Biochemist: A tryptophan on one helix stands out in this site. The target is a putative quinol monooxygenase from Shimia, and the binder is a nanobody.

The target sequence is: MTVTIMASFYLGSPNRTRVREGLLQLARRVLNEQNCLRFDIHTGTDDPGQFILFHRWESRRDWQLFLNSDALHAFQDLFEDGVTDLVIKELTPHFVPTAASSVHAR

The starting nanobody is: EVQLVESGGGLVQPGGSLTLSCAASGSIDDFLLLAWYRQAPGKKRELVAGIIGERLKNYMDSVKGRFTISRDNAKNSVYLQMNSLRAEDTAVYYCAAQSYENPDTVYWGQGTLVTVSS

In silico complex, binder last:
Amino acid sequence: MTVTIMASFYLGSPNRTRVREGLLQLARRVLNEQNCLRFDIHTGTDDPGQFILFHRWESRRDWQLFLNSDALHAFQDLFEDGVTDLVIKELTPHFVPTAASSVHAR
Amino acid sequence: EVQLVESGGGLVQPGGSLTLSCAASGSIDDFLLLAWYRQAPGKKRELVAGIIGERLKNYMDSVKGRFTISRDNAKNSVYLQMNSLRAEDTAVYYCAAQSYENPDTVYWGQGTLVTVSS
């Protein structure tokens, strides 16, 4: 059974750009190399220190393996300034049918 | 249900050291987050240090280089080594945990007081 996770945190430091770029690189790696179905990275439009991540895994075990992985551990150096307001929650997704059928229906 | 029990708080002079310990009733292998928070009077509770999974560590900026979080799976415990203590570190320190199975629940210890004063 798939698992969907929201992680939210604040980074009040000059390392925000490095952390964002590092998370994008991590996302590319896990989407290509692990059982990751989705890894979305958001920052606040008017608050670039606010990070909100949505990620989805094939199973809860895959999520646990990611959190213990060398890929995530290599990201460790980007946490030099620490995070605050850390929230981790499991979500139940409710998918909306895509509009891709309208393109094909032409 | 998980129980967390802190120990090691006390009165210490500026520049001193303390080690906080947190013993868990369940296996800490099951936790996605093991953390120390602190709350000074009139202040919000703030994350001091955390371990995400087994080895990804995070520290608040003001304690980085002075505090070290660690876990000992054999003793089912998490530790906070606090060095070069300052008056601003005076607070009640709380152990916290979140499990992989039920991540929406945060378990809290009852807290241990650290006072840094001459």

How do they meet?

Structural biologist: That tryptophan is the target's Trp63, and the nanobody lays Leu32 of CDR1 and Tyr100 and Pro103 of CDR3 against it. CDR2 follows the target from Leu67 through Gln76 and into the next loop, while CDR3 also hydrogen-bonds to the strand carrying the target's Ile88 and Glu90. Numbering is sequential along each chain, with no antibody scheme. The structures, and every effect on binding, are a prediction model's assessment and are not measured.

Biochemist: Call the running best design the template, with each variant built on it. What does L56Y do?

Structural biologist: It is predicted to destabilize the complex. Leu56, in CDR2, rests against the target's Leu72, Gln76 and Phe79. Tyrosine loses Leu72, and the binder also gives up Ile52's contact with target Leu67 and Lys57's backbone hydrogen bond to Gln76. Either the ring or its hydroxyl may fit poorly in this largely nonpolar patch.

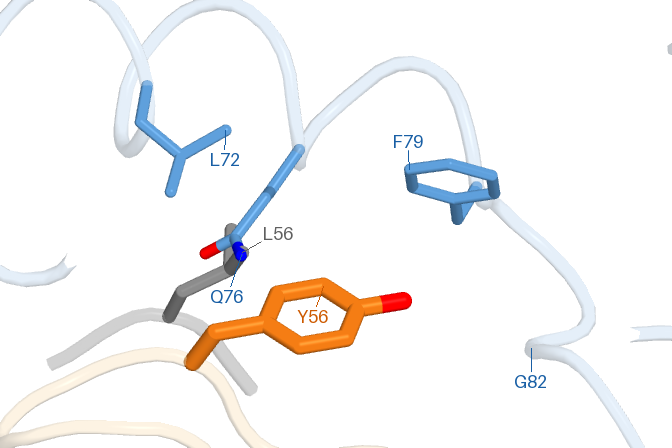
L56Y, with the old side chain in gray, the new one in orange and the target's Leu72, Gln76, Phe79 and Gly82 in blue. These views use one predicted model apiece and draw its polar contacts as dashes; some don't hold up in repeat predictions, and the text doesn't count them.

Biochemist: And L56F at the same position?

Structural biologist: That mutation is predicted to be beneficial, and it enters the template. Phenylalanine keeps leucine's partners and adds the target's Phe75, while the binder's Asp61 gains a hydrogen bond to the backbone of target Gly82. A ring seems to fill the patch well, which points to the hydroxyl as tyrosine's problem.

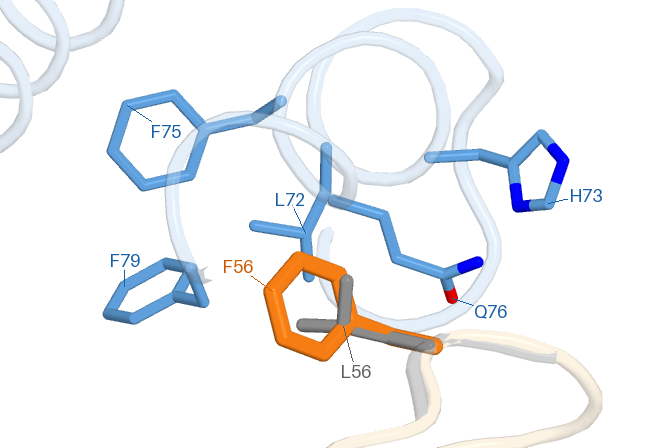
L56F among the target's Leu72, His73, Phe75, Gln76 and Phe79.

Biochemist: What about P103G in CDR3?

Structural biologist: It is predicted to be strongly deleterious. Proline lies against the target's Trp63 and Glu90, whereas glycine leaves Trp63 and only grazes the strand from Ile88 to Glu90. The binder's Asp104 and Asp61 also lose their hydrogen bonds to the target backbone. Proline probably supplies both a packing surface and a stiffer loop.

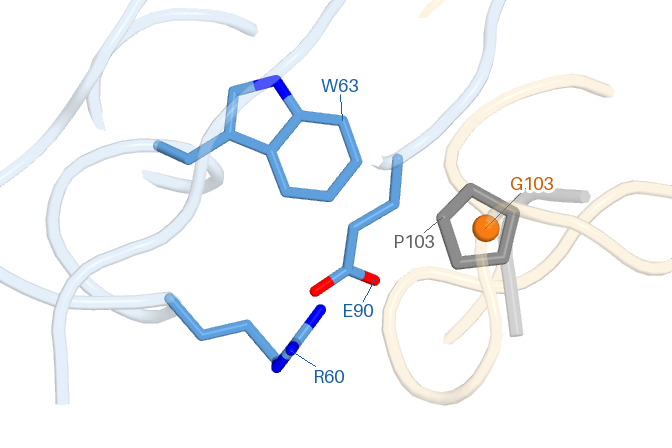
P103G with the target's Arg60, Trp63 and Glu90.

Biochemist: How does R55G fare?

Structural biologist: This variant is predicted to destabilize the complex. Arg55, in CDR2, forms a salt bridge with the target's Asp70, leans on His73 and hydrogen-bonds to the backbone of Asn68 and Ser69. Glycine merely brushes the target's His73 and Gln76, so the missing polar network is the likely cost.

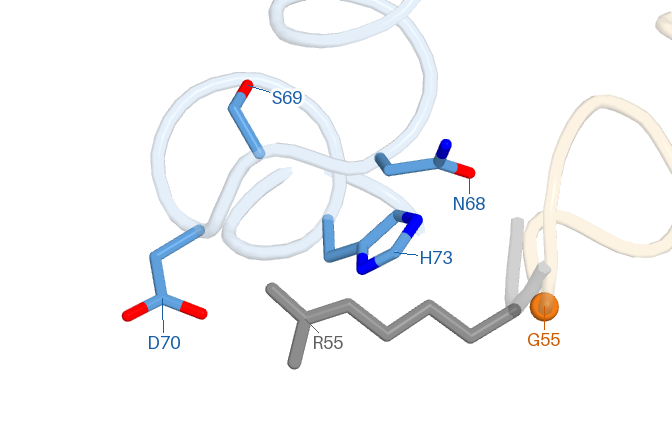
R55G beside the target's Asn68, Ser69, Asp70 and His73.

Biochemist: Staying in CDR2, what happens with I52N?

Structural biologist: It is predicted to destabilize the complex severely. Ile52 makes a hydrophobic contact with the target's Leu67. With asparagine the nanobody cannot be placed reliably, so there are no new contacts to read, but an amide is plausibly a poor partner for leucine.

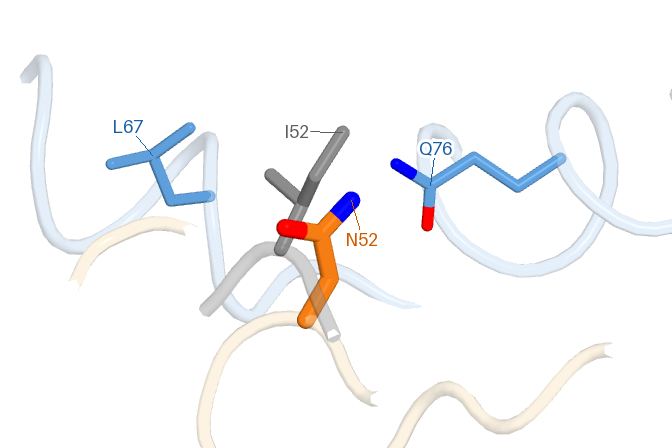
I52N with the target's Leu67 and Gln76.

Biochemist: And D104Y, in CDR3?

Structural biologist: The mutation is predicted to be highly deleterious. Asp104 touches the target's Lys89 and hydrogen-bonds to the backbone of Glu90. Tyrosine retains Lys89 but loses the bond, and a new contact between binder Ile52 and target Leu86 does not compensate. Bonding to that backbone may require a short polar side chain.

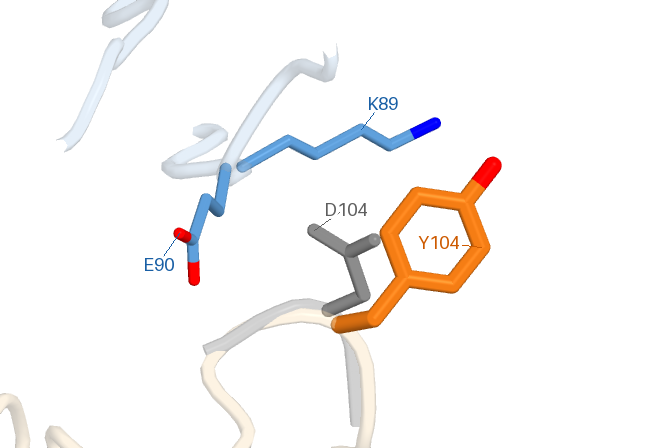
D104Y next to the target's Lys89 and Glu90.

Biochemist: What does E54D do?

Structural biologist: It is predicted to be neutral, so the template keeps Glu54. Either residue at this CDR2 position touches the target's Asn68 and bonds to it through the binder's main chain, which a shorter side chain leaves available. The binder's Asp61 loses its contacts with target Asp81 and Gly82 at no evident cost.

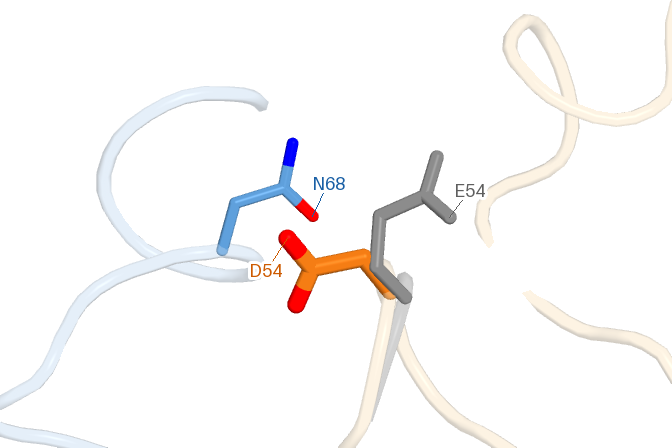
E54D alongside the target's Asn68.

Biochemist: How about its neighbour, with G53Q?

Structural biologist: That is predicted to destabilize the complex greatly. Gly53 only skims the target's Leu67 and Asn68, and the glutamine variant has no dependable binding arrangement. Contacts alone don't explain it; the loop may need glycine's small size or its unusual backbone angles.

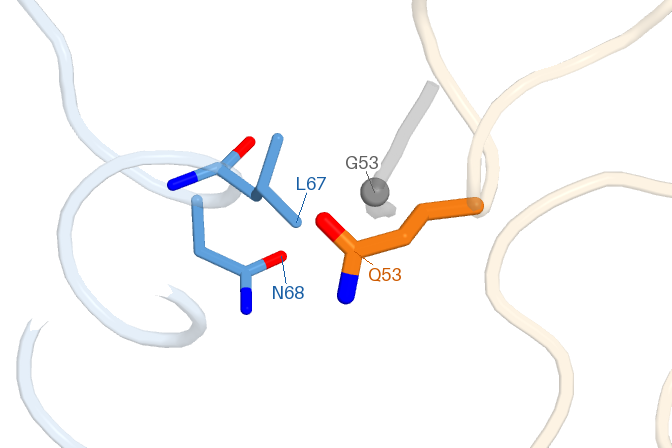
G53Q near the target's Leu67 and Asn68.

Biochemist: What is the effect of Y100E?

Structural biologist: It is predicted to be severely deleterious. Tyr100 spreads over the target's Trp63, Gln64 and Leu67, and its backbone bonds to Arg60. With glutamate, no trustworthy complex emerges. My inference is that a charged group cannot replace a broad ring on this partly hydrophobic helix face.

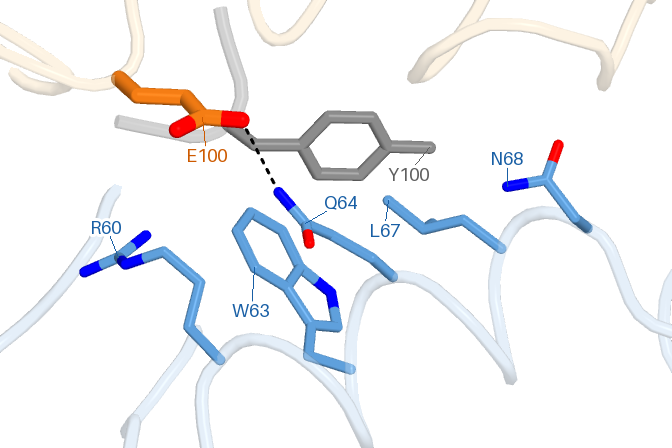
Y100E with the target's Arg60, Trp63, Gln64, Leu67 and Asn68.

Biochemist: And I52Q?

Structural biologist: Glutamine there is predicted to destabilize the complex sharply. Isoleucine's contact with the target's Leu67 again gives way to an uncertain placement of the nanobody. Amides of different lengths behave alike, suggesting that position 52 needs a nonpolar side chain, perhaps a branched one.

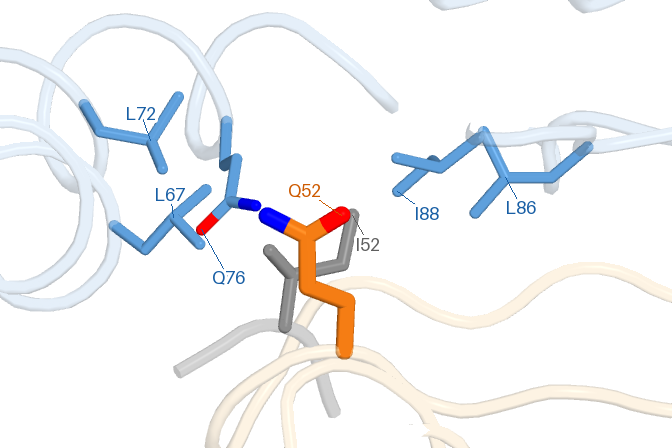
I52Q amid the target's Leu67, Leu72, Gln76, Leu86 and Ile88.

Biochemist: What comes of E54V?

Structural biologist: This mutation is predicted to be neutral and is not carried forward. Like glutamate, valine touches the target's Asn68 and keeps the main-chain hydrogen bond to it. Neither charge nor length seems to matter much here.

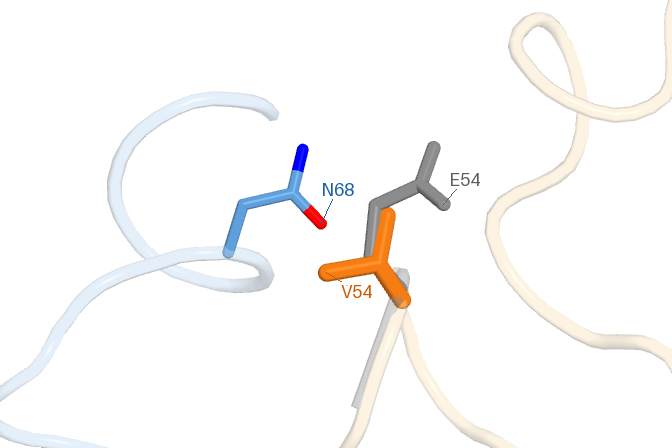
E54V beside the target's Asn68.

Biochemist: How does Y100I compare with the template?

Structural biologist: It is predicted to be strongly deleterious. Isoleucine preserves the contacts with the target's Arg60, Trp63 and Gln64 but misses Leu67, which the binder's Leu32 now touches. Hydrogen bonds from the binder's Lys57, Asp61 and Asp104 disappear too. Hydrophobicity alone looks insufficient, and the ring's reach may help seat the whole interface.

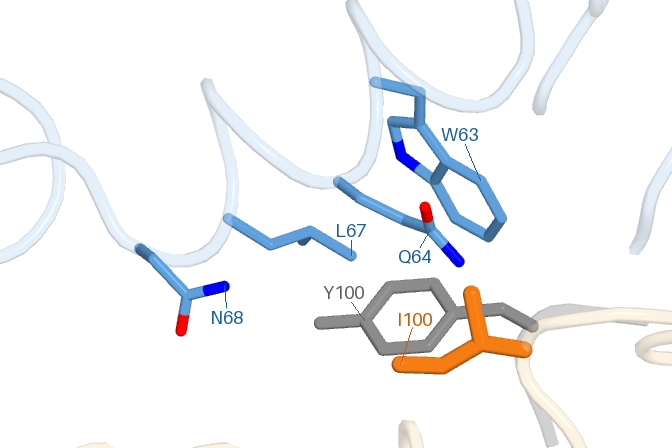
Y100I with the target's Trp63, Gln64, Leu67 and Asn68.

Biochemist: What about D104N?

Structural biologist: It is predicted to stabilize the complex, and it joins L56F in the template. Asparagine keeps the contact with the target's Lys89 and the bond to Glu90's backbone, and now packs against Glu90 as well. The binder's Tyr100 gains a hydrogen bond to target Asn68. Removing a negative charge near a glutamate probably helps, provided the backbone bond survives, as it does not with tyrosine.

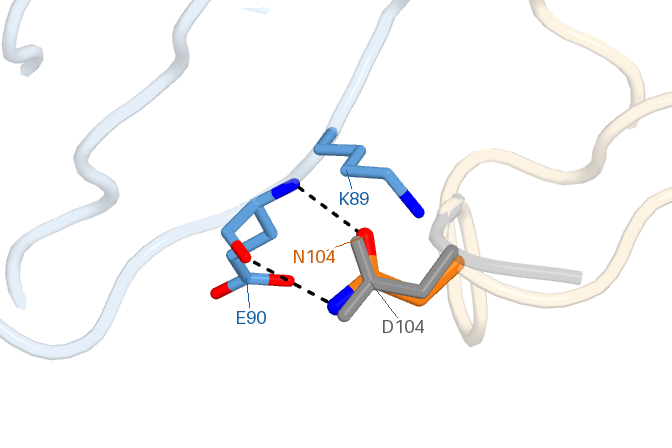
D104N alongside the target's Lys89 and Glu90.

Biochemist: What does R55G do on this template?

Structural biologist: Once more it is predicted to be deleterious. Arginine's salt bridge to the target's Asp70 and its bonds to the Asn68 and Ser69 backbone vanish, leaving faint contact with His73 and Gln76. The change in CDR3 apparently does not make Arg55 dispensable.

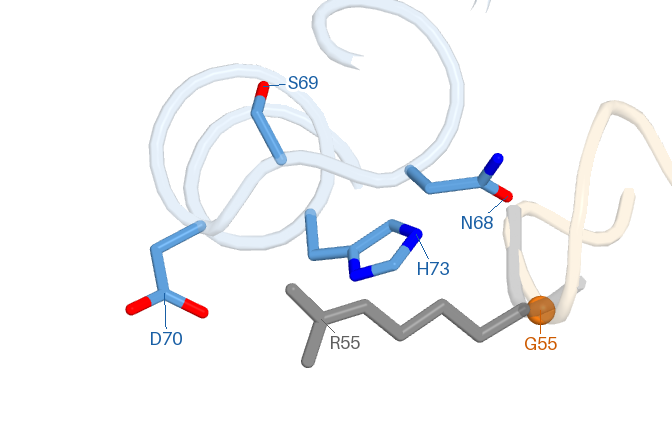
R55G with the target's Asn68, Ser69, Asp70 and His73.

Biochemist: And Y59L, at the end of CDR2?

Structural biologist: This variant is predicted to be beneficial and becomes the template. Tyrosine hardly reaches the target's Gly82, and leucine only grazes Asp81 and Gly82. The binder's neighbouring Asn58 gains a hydrogen bond to the Asp81 backbone, while its Asp61 stops packing against Asp81 and its Lys64 loses a bond to the backbone of target Phe79. Direct contacts don't explain the gain; this segment may settle differently against the target loop.

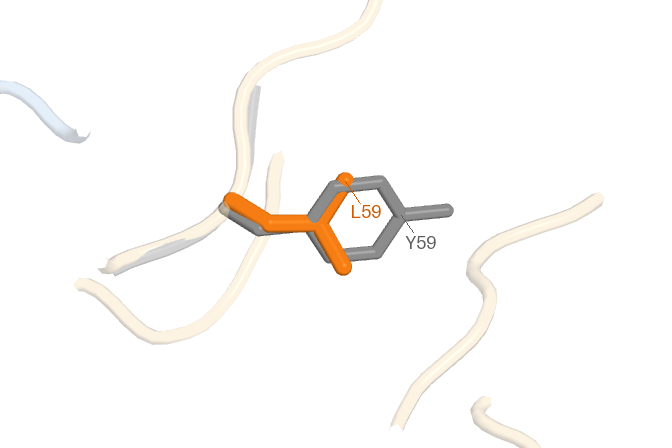
Y59L, with no target residue near enough to be drawn.

Biochemist: What happens with F56S?

Structural biologist: Serine is predicted to destabilize the complex. Phe56 nestles among the target's Leu72, Phe75, Gln76 and Phe79, whereas serine makes no lasting contact. The binder's Lys57 also loses its bond to target Gln76, and its Asn58 lets go of target Asp81 and Gly82. A small polar residue presumably leaves the patch unfilled and loosens its neighbours.

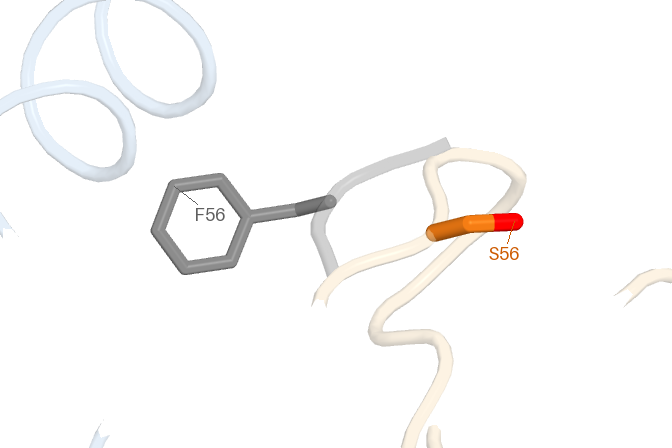
F56S, with the old binder laid onto the new pose and no target residue close enough to be drawn.

Biochemist: How about K57T?

Structural biologist: It is predicted to be neutral, and Lys57 stays. This CDR2 residue bonds to the target's Gln76 through its own backbone, which threonine does too, so the side chain seems secondary. Elsewhere, binder Asp61 regains contact with target Asp81, and binder Tyr100 loses its bond to target Asn68.

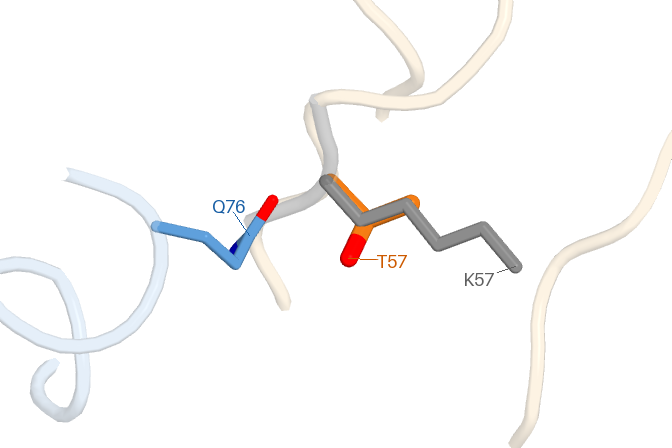
K57T next to the target's Gln76.

Biochemist: And F56Y?

Structural biologist: The added hydroxyl is predicted to be deleterious. Tyrosine still meets the target's Leu72, Gln76 and Phe79 but loses Phe75. The binder's Asn58 also drops its bond to target Asp81 and its packing against Val83. As with L56Y, a polar tip appears to keep the ring from settling in.

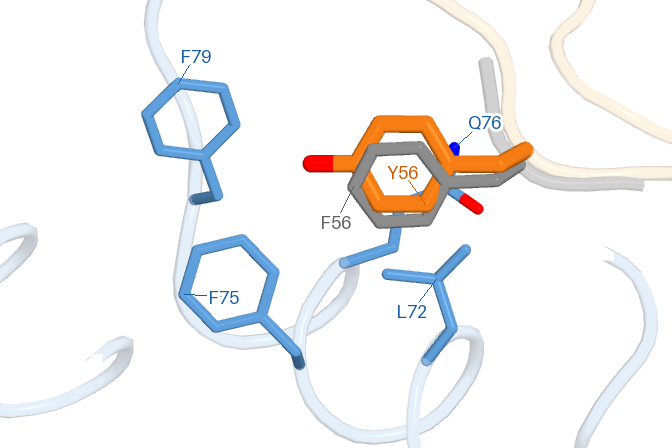
F56Y among the target's Leu72, Phe75, Gln76 and Phe79.

Biochemist: What does P103A do?

Structural biologist: It is predicted to destabilize the complex. Alanine keeps proline's contact with the target's Trp63 but not with Glu90, and binder Tyr100 loses its bond to target Asn68. The penalty is milder than glycine's on the earlier template, consistent with a methyl group replacing part of proline's surface without its rigidity.

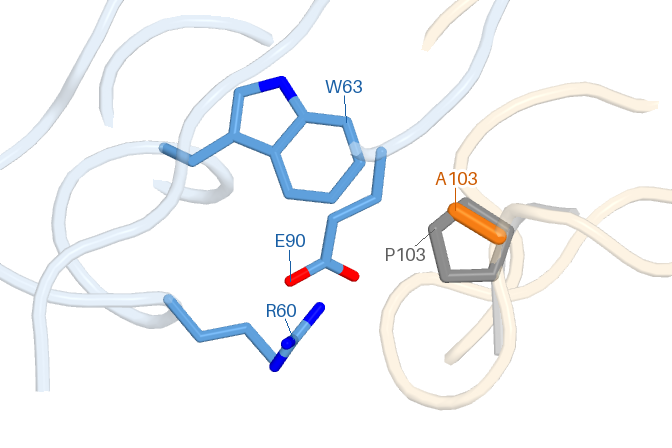
P103A with the target's Arg60, Trp63 and Glu90.

Biochemist: Which design ranks highest overall?

Structural biologist: The one carrying L56F, Y59L and D104N. It is predicted to form a far more stable complex than the starting nanobody, and its interface is modelled with confidence.

Its sequence is: EVQLVESGGGLVQPGGSLTLSCAASGSIDDFLLLAWYRQAPGKKRELVAGIIGERFKNLMDSVKGRFTISRDNAKNSVYLQMNSLRAEDTAVYYCAAQSYENPNTVYWGQGTLVTVSS

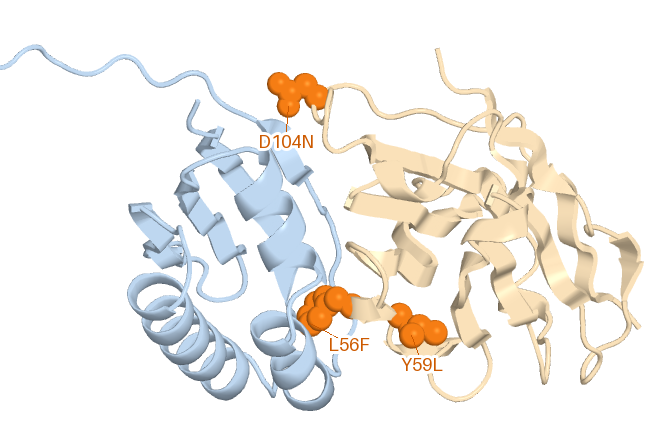
The whole final complex, with the target in pale blue, the binder in pale orange and the side chains changed by L56F, Y59L and D104N as orange spheres.

Biochemist: So what does this target want from a binder?

Structural biologist: The predictions favor well-fitted nonpolar surfaces against its helices. That means the binder's Tyr100 across the target's Trp63, Gln64 and Leu67, a proline at 103 against Trp63, an isoleucine at 52 on Leu67, and a phenylalanine at 56 in the patch formed by the target's Leu72, Phe75 and Phe79.

Around those, they favor polar side chains that reach the target's backbone: the binder's Arg55, which also pairs with target Asp70, and a short, uncharged Asn104 beside target Glu90. Leucine is preferred to tyrosine at binder position 59, probably for indirect reasons. Positions 54 and 57 bond through their own backbone and tolerate the replacements tried.

In the binder, the predictions argue against amides at 52, replacing Gly53 with something as large as glutamine, stripping the side chain from 55, and hydroxyl-bearing residues at 56. They also disfavor giving up the ring at 100 or 103, and putting a bulky aromatic at 104.